# Reshaping a nanobody interface, mutation by mutation

The target was the transcriptional regulator TetR C-terminal Firmicutes type domain-containing protein from Corynebacterium epidermidicanis.

Target sequence: MHQHRPQVHAILKSLRKAEMERFFFRALRQMMAAIVAELSIGHTLDDADQKFIIDHYTLAVLGHLSHWIATGMKDDPAELVRRLQFVMQGHVLESIERYAIGFVQPKDSRLLDPSSCADQIAGDNQAS

Starting nanobody (VHH), numbered sequentially along the chain: QVQLVESGGGLVQAEGSLRLSCLVSGDISSIHAMGWYRQAPGKQREFVARINRDGDKLYADSVRGRFTISKDNSKKTLYLQMGSLQPEDTAVYYCRLRDNKGYWGQGTQVTVSS

Predicted structure:
Amino acid sequence: MHQHRPQVHAILKSLRKAEMERFFFRALRQMMAAIVAELSIGHTLDDADQKFIIDHYTLAVLGHLSHWIATGMKDDPAELVRRLQFVMQGHVLESIERYAIGFVQPKDSRLLDPSSCADQIAGDNQAS
Amino acid sequence: QVQLVESGGGLVQAEGSLRLSCLVSGDISSIHAMGWYRQAPGKQREFVARINRDGDKLYADSVRGRFTISKDNSKKTLYLQMGSLQPEDTAVYYCRLRDNKGYWGQGTQVTVSS
Repeated sequence: MHQHRPQVHAILKSLRKAEMERFFFRALRQMMAAIVAELSIGHTLDDADQKFIIDHYTLAVLGHLSHWIATGMKDDPAELVRRLQFVMQGHVLESIERYAIGFVQPKDSRLLDPSSCADQIAGDNQAS
Repeated sequence: QVQLVESGGGLVQAEGSLRLSCLVSGDISSIHAMGWYRQAPGKQREFVARINRDGDKLYADSVRGRFTISKDNSKKTLYLQMGSLQPEDTAVYYCRLRDNKGYWGQGTQVTVSS
């Protein structure tokens, strides 16, 4: 096996990877920003949280694309897209909902309320 | 290709009840969650309630305890049972498919008189 050919192939593969990552990052981020903007309708979300959500999902998709390229583009790209759509289904909106409630966990969760326990005992009278 | 039709709105007195329906038509094979939003005159559209594929429900604080979201998968219908209605609940109510496309319905007017 010629050592020169493997080294040249690896360099060209790295250059191709970098070019594709830059190209697709811009396109992916623009598409993700549009998705997040639409899904955010009806929720209050500050700009920093919105940007973080956009960047989070853009990087996830880019990571999968970069991995597919790095492994020689051998897997069917349509199957990759289907798996990404499946694993992400509804996750963007769930992320928006979670951030709209609050990035910091609420502090007013009542752990145990004795009156709630008494209500459960009184609830033994319920027909269902 | 997906269509959403809200119905069940109308005029109701304070403390009254209404049930909204949202009929979903078209290809819903990718749908995993559905929700209700509302828009009062001069205000931004706001979240009301959602139900996910597993049946988990989430409510806005302003409606928790008064509204109940449900769905009937066989009828492809989303419901919102609204009780203890107040004048501030007056709005156009929209149903929404909560996929990554965010499909909206046309809305149904709910008016609560004091």

All structures and changes in binding described here came from computation, not from measurement.

## Trial 1: Arg50 to Tyr

The variant with Arg50 to Tyr, in the binder's CDR2, showed a loss of predicted affinity. Arg50 had formed salt bridges with Glu94 and Glu97, two acidic residues on a target helix. The variant could not be placed reliably on the target, so its contacts were unknown, but losing the positive charge was a plausible cause. The starting design was kept.

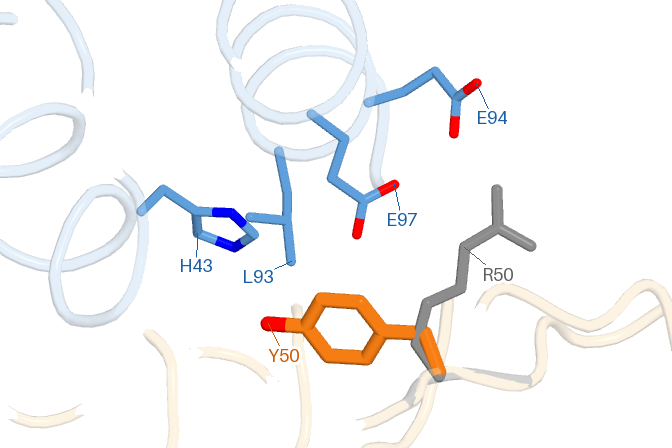
Arg50 to Tyr, laid onto the earlier pose, with the old side chain gray, the new one orange, and target His43, Leu93, Glu94 and Glu97 blue. The close-ups each come from a single predicted structure, whose polar contacts are dashed; some don't hold up in repeat predictions, and the text doesn't count them.

## Trial 2: His32 to Ser, Arg50 to Lys and Arg98 to Leu

Where His32 to Ser, Arg50 to Lys and Arg98 to Leu were made together, the binder's predicted affinity slipped. His32 in CDR1 had hydrogen-bonded to target Gln89, while Arg98 in CDR3 had rested against target Leu93 and paired with Glu97. Lysine preserved the charge at position 50, though with a shorter reach. No dependable bound arrangement emerged, and no single mutation could be blamed. All three were discarded.

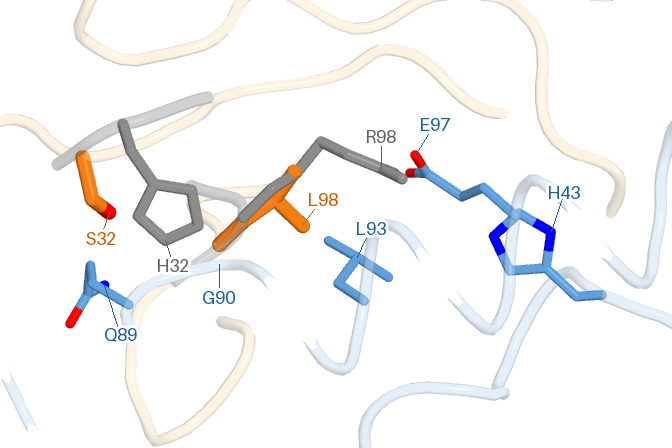
Arg98 to Leu and His32 to Ser, with target Gln89, Leu93 and Glu97.

## Trial 3: His32 to Tyr

Given His32 to Tyr, modelled binding stayed roughly level. The binder shifted on the target, and the hydrogen bond to target Gln89 gave way to a glancing contact with target Ala127. That bond therefore seemed dispensable, at least in the shifted pose. The starting design remained the best design so far.

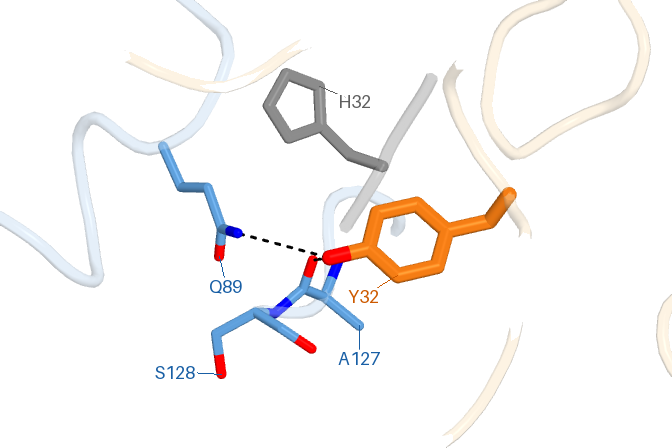
His32 to Tyr, with the old binder laid onto the new pose beside target Gln89, Ala127 and Ser128.

## Trial 4: His32 to Arg

Once His32 to Arg was made, the predicted interaction was undermined. A long, charged side chain replaced the ring beside target Gln89, and the binder's placement became uncertain. Since tyrosine had been tolerated, this position may have suited a ring better, although no contacts confirmed that. His32 stayed.

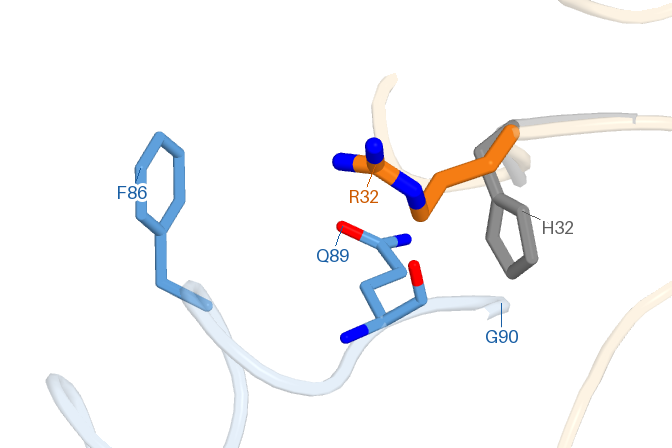
His32 to Arg, laid onto the earlier pose near target Phe86, Gln89 and Gly90.

## Trial 5: Arg50 to Gln

Arg50 to Gln impaired computed binding, and the mutation was dropped. Glutamine can donate hydrogen bonds but cannot reproduce arginine's salt bridges to target Glu94 and Glu97. As with tyrosine, no trustworthy pose was found, consistent with a need for positive charge opposite this acidic patch.

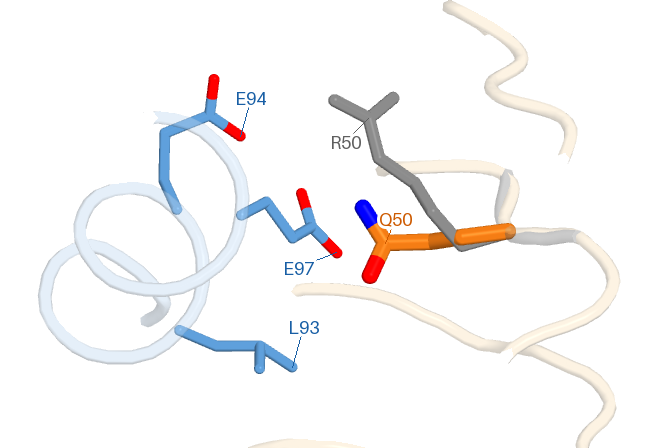
Arg50 to Gln, superimposed on the earlier pose with target Leu93, Glu94 and Glu97.

## Trial 6: Gly102 to Val

Adding Gly102 to Val to the binder was predicted to make binding weaker. This CDR3 glycine had only grazed target Leu39, and the variant's pose was unresolved, so contacts offered little explanation. A branched side chain may have crowded the loop or restricted its backbone. Glycine was retained.

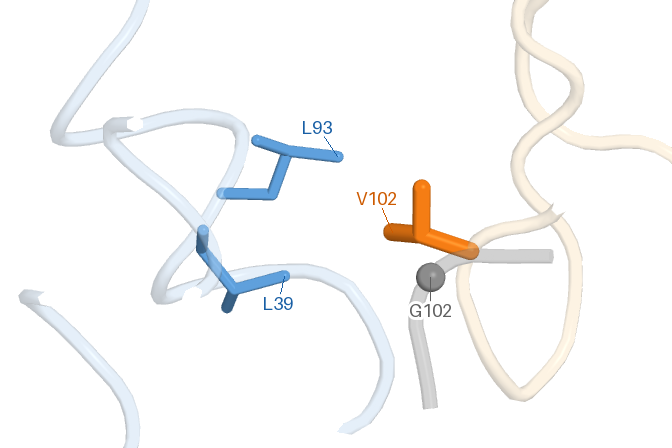
Gly102 to Val, with target Leu39 and Leu93.

## Trial 7: Arg98 to Val

The Arg98 to Val variant showed a large gain in predicted affinity and became the best design so far. Valine kept this CDR3 position against target Leu93 but gave up the salt bridge to target Glu97. The pose shifted, and binder Arg50 also lost its bridge to target Glu94.

A compact hydrophobic side chain probably fitted beside the target's leucine well enough to outweigh those losses. Surface salt bridges often contribute less than they appear to, because both charges must shed water to pair. Leucine at this position had been tried only alongside other mutations, which could have masked any benefit.

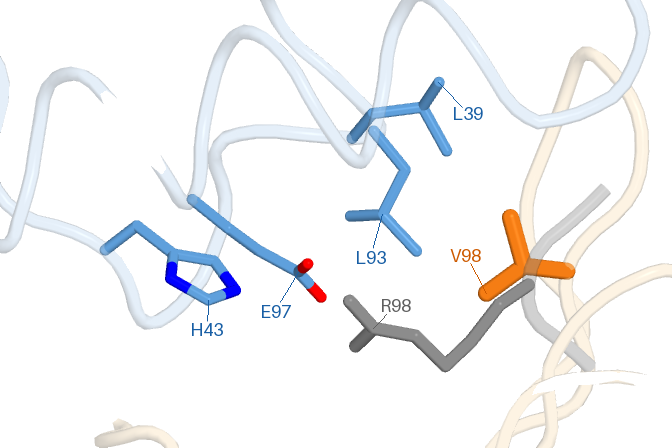
Arg98 to Val, with target Leu39, His43, Leu93 and Glu97.

## Trial 8: Ala33 to His

Where Ala33 to His was made in CDR1, the binder's predicted affinity climbed. Alanine had scarcely reached target Leu93. Histidine lay against target Gly90, Leu93 and Glu94 and hydrogen-bonded to that glutamate, apparently filling unused space. Elsewhere, binder Arg96 picked up a hydrogen bond to the backbone of target Leu39. His33 was carried forward with Val98.

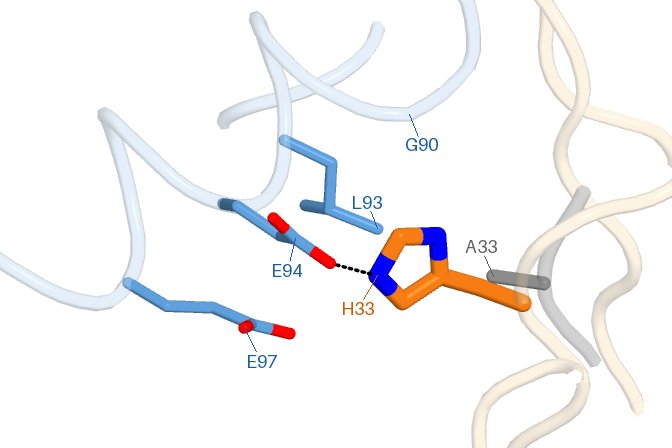
Ala33 to His, with target Gly90, Leu93, Glu94 and Glu97.

## Trial 9: His33 to Lys, Asp99 to Asn and Asn100 to Phe

Given His33 to Lys, Asp99 to Asn and Asn100 to Phe, modelled binding rose, and all three entered the best design so far. Lys33 ran along target Leu93, Glu94 and Glu97, forming salt bridges with both glutamates where histidine had offered a hydrogen bond. Binder Arg50 also recovered its bridge to target Glu94.

In CDR3, Asp99 had only brushed target Gly90, whereas Asn99 made a backbone-to-backbone hydrogen bond with it and leaned on target Gln89. Position 100 traded a hydrogen bond to the backbone of target Gln85 for hydrophobic contact with target Ile35 and Met88. Each change made chemical sense, but this trial alone could not divide the credit.

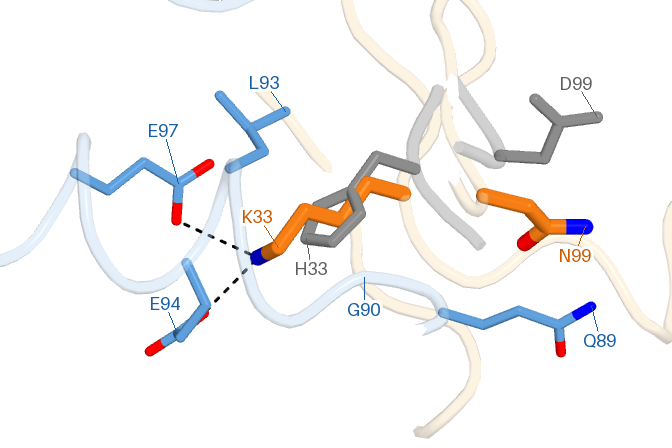
His33 to Lys and Asp99 to Asn, with target Gln89, Gly90, Leu93, Glu94 and Glu97.

## Trial 10: Phe100 to Ser

Once Phe100 to Ser was made, the predicted interaction was severely undermined. The ring had covered target Ile35 and Met88, whereas the small, polar serine found no lasting partner. Binder Asn99 also lost its contact with target Gln89. Phenylalanine, which was kept, appeared both to bury a hydrophobic patch and to steady the neighbouring part of CDR3.

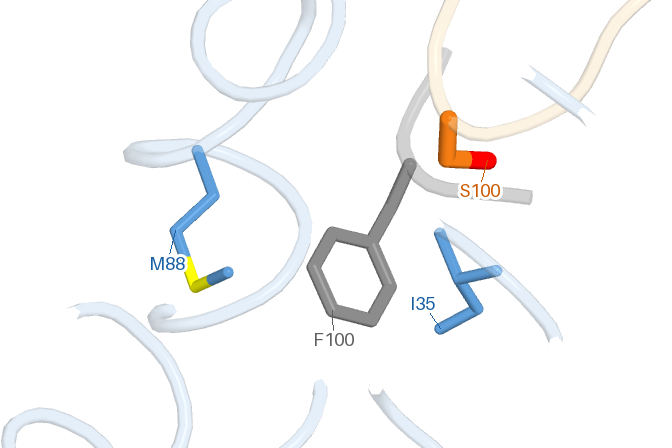
Phe100 to Ser, with target Ile35 and Met88.

## Trial 11: Asn52 to Tyr

Asn52 to Tyr, in CDR2, greatly impaired computed binding and was set aside. Asparagine had made only marginal contact with target Glu94, too little to explain the loss, and the variant had no reliable pose. The bulky ring may simply have lacked room beside the target helix.

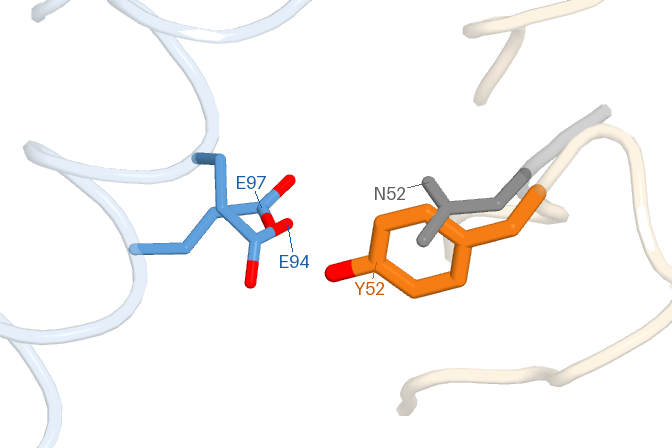
Asn52 to Tyr, laid onto the earlier pose beside target Glu94 and Glu97.

## Trial 12: Lys33 to Ala

Introducing Lys33 to Ala was predicted to weaken binding. The salt bridges from this position to target Glu94 and Glu97 vanished, leaving a faint contact with Leu93. Binder Arg50 lost its bridge to target Glu94, and binder Asn99 no longer leaned on target Gln89. A new backbone hydrogen bond between binder Ser30 and that glutamine evidently did not compensate. Lysine stayed, probably contributing through both its charge and its length.

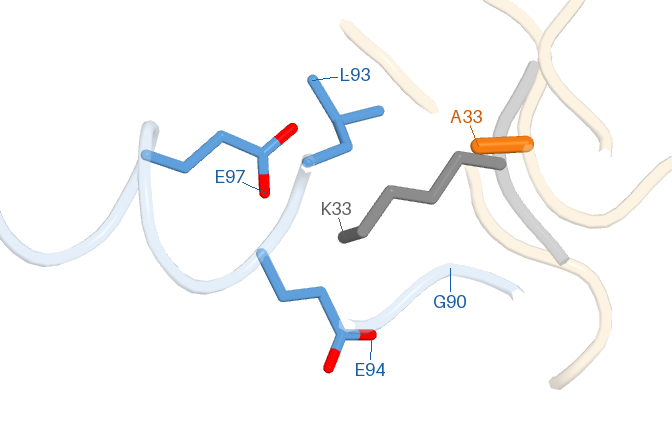
Lys33 to Ala, with target Gly90, Leu93, Glu94 and Glu97.

## Trial 13: Arg96 to Pro

The Arg96 to Pro variant showed a large loss of predicted affinity and was discarded. In the best design so far, this CDR3 arginine hydrogen-bonded to the backbone of target Glu38 and Leu39, formed a salt bridge with the glutamate and lay against the leucine. Proline could supply none of those polar interactions and may also have distorted the binder's backbone. The variant could not be positioned with confidence.

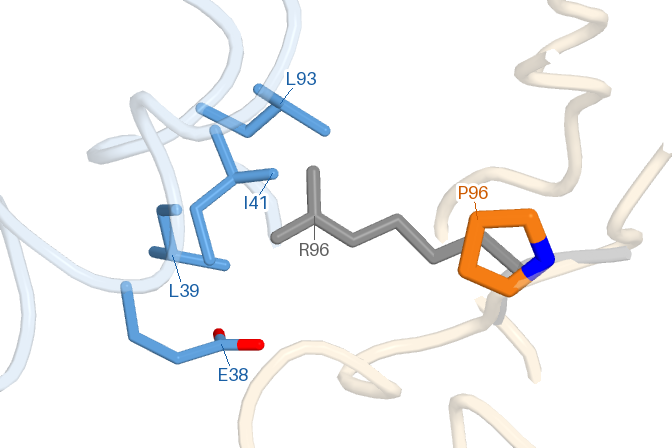
Arg96 to Pro, superimposed on the earlier pose with target Glu38, Leu39 and Ile41.

## Trial 14: Arg96 to Ser

Where Arg96 to Ser was made, predicted affinity fell steeply, again without a dependable pose. Serine lacks proline's backbone constraints, so the shared outcome pointed to the missing arginine side chain and its hold on target Glu38 and Leu39. Arg96 was retained.

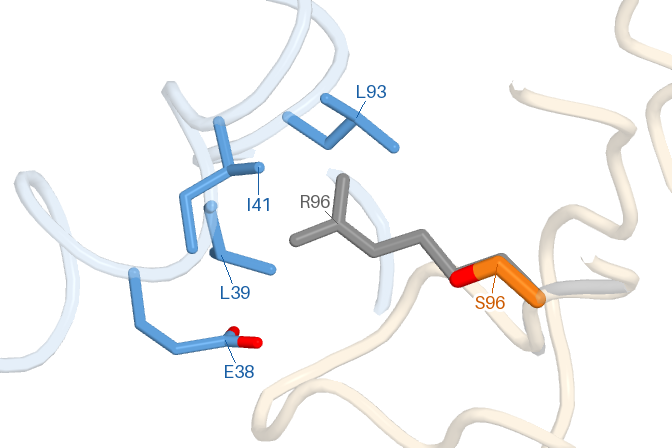
Arg96 to Ser, laid onto the earlier pose with target Glu38, Leu39 and Ile41.

## Trial 15: Arg50 to Thr, Asn52 to Leu and Leu58 to Arg

Given Arg50 to Thr, Asn52 to Leu and Leu58 to Arg, all in CDR2, modelled binding dropped sharply. Thr50 merely skimmed target Glu97 where arginine had bridged both glutamates, and Leu52 lost asparagine's light contact with target Glu94. Arg58 formed a salt bridge with that glutamate but gave up leucine's fit against target Glu97 and Ile101.

In CDR3, Asn99 lost its contact with target Gln89, as did Phe100 with target Ile35. Relocating the positive charge apparently could not replace the original arrangement, though the individual effects were not separable. None of these mutations was kept.

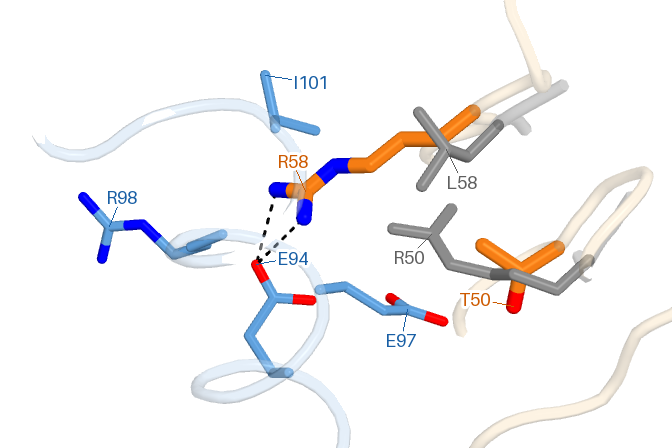
Leu58 to Arg and Arg50 to Thr, with the target's Glu94, Glu97, Arg98 and Ile101.

## The final design and what the target favors

The best design overall came from trial 9 and differed from the start by Ala33 to Lys, Arg98 to Val, Asp99 to Asn and Asn100 to Phe. It was predicted to bind far better than the starting nanobody, with a confidently modelled interface.

Final sequence: QVQLVESGGGLVQAEGSLRLSCLVSGDISSIHKMGWYRQAPGKQREFVARINRDGDKLYADSVRGRFTISKDNSKKTLYLQMGSLQPEDTAVYYCRLVNFKGYWGQGTQVTVSS

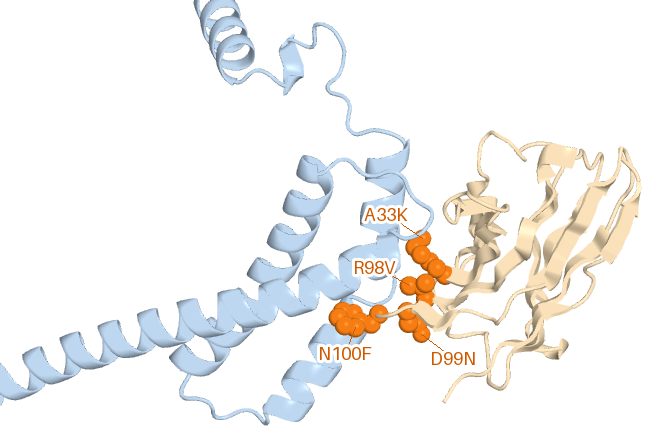
The whole final complex, with the target pale blue, the binder pale orange and the side chains that differ from the start as orange spheres.

The predictions favored long, positive side chains at specific binder positions: Lys33 and Arg50 facing target Glu94 and Glu97, and Arg96 holding target Glu38 and Leu39. Nearby in CDR3 they favored hydrophobic residues, with compact Val98 against target Leu39 and Leu93, and aromatic Phe100 over target Ile35 and Met88.

Around these, binder His32 and Asn99 met target Gln89, and binder Leu58 met target Glu97 and Ile101. The binder's framework residues Tyr37, Arg45, Phe47 and Trp104 held the target loop from Ile41 to His43, although no mutation tested them.

The predictions argued against removing the charge at binder positions 33, 50 or 96, placing a small polar residue at 100, or adding bulk at 52 or 102. Positive charge was not favored everywhere: arginine fared worse than histidine at 32 and far worse than valine at 98, even though at 98 it made a salt bridge.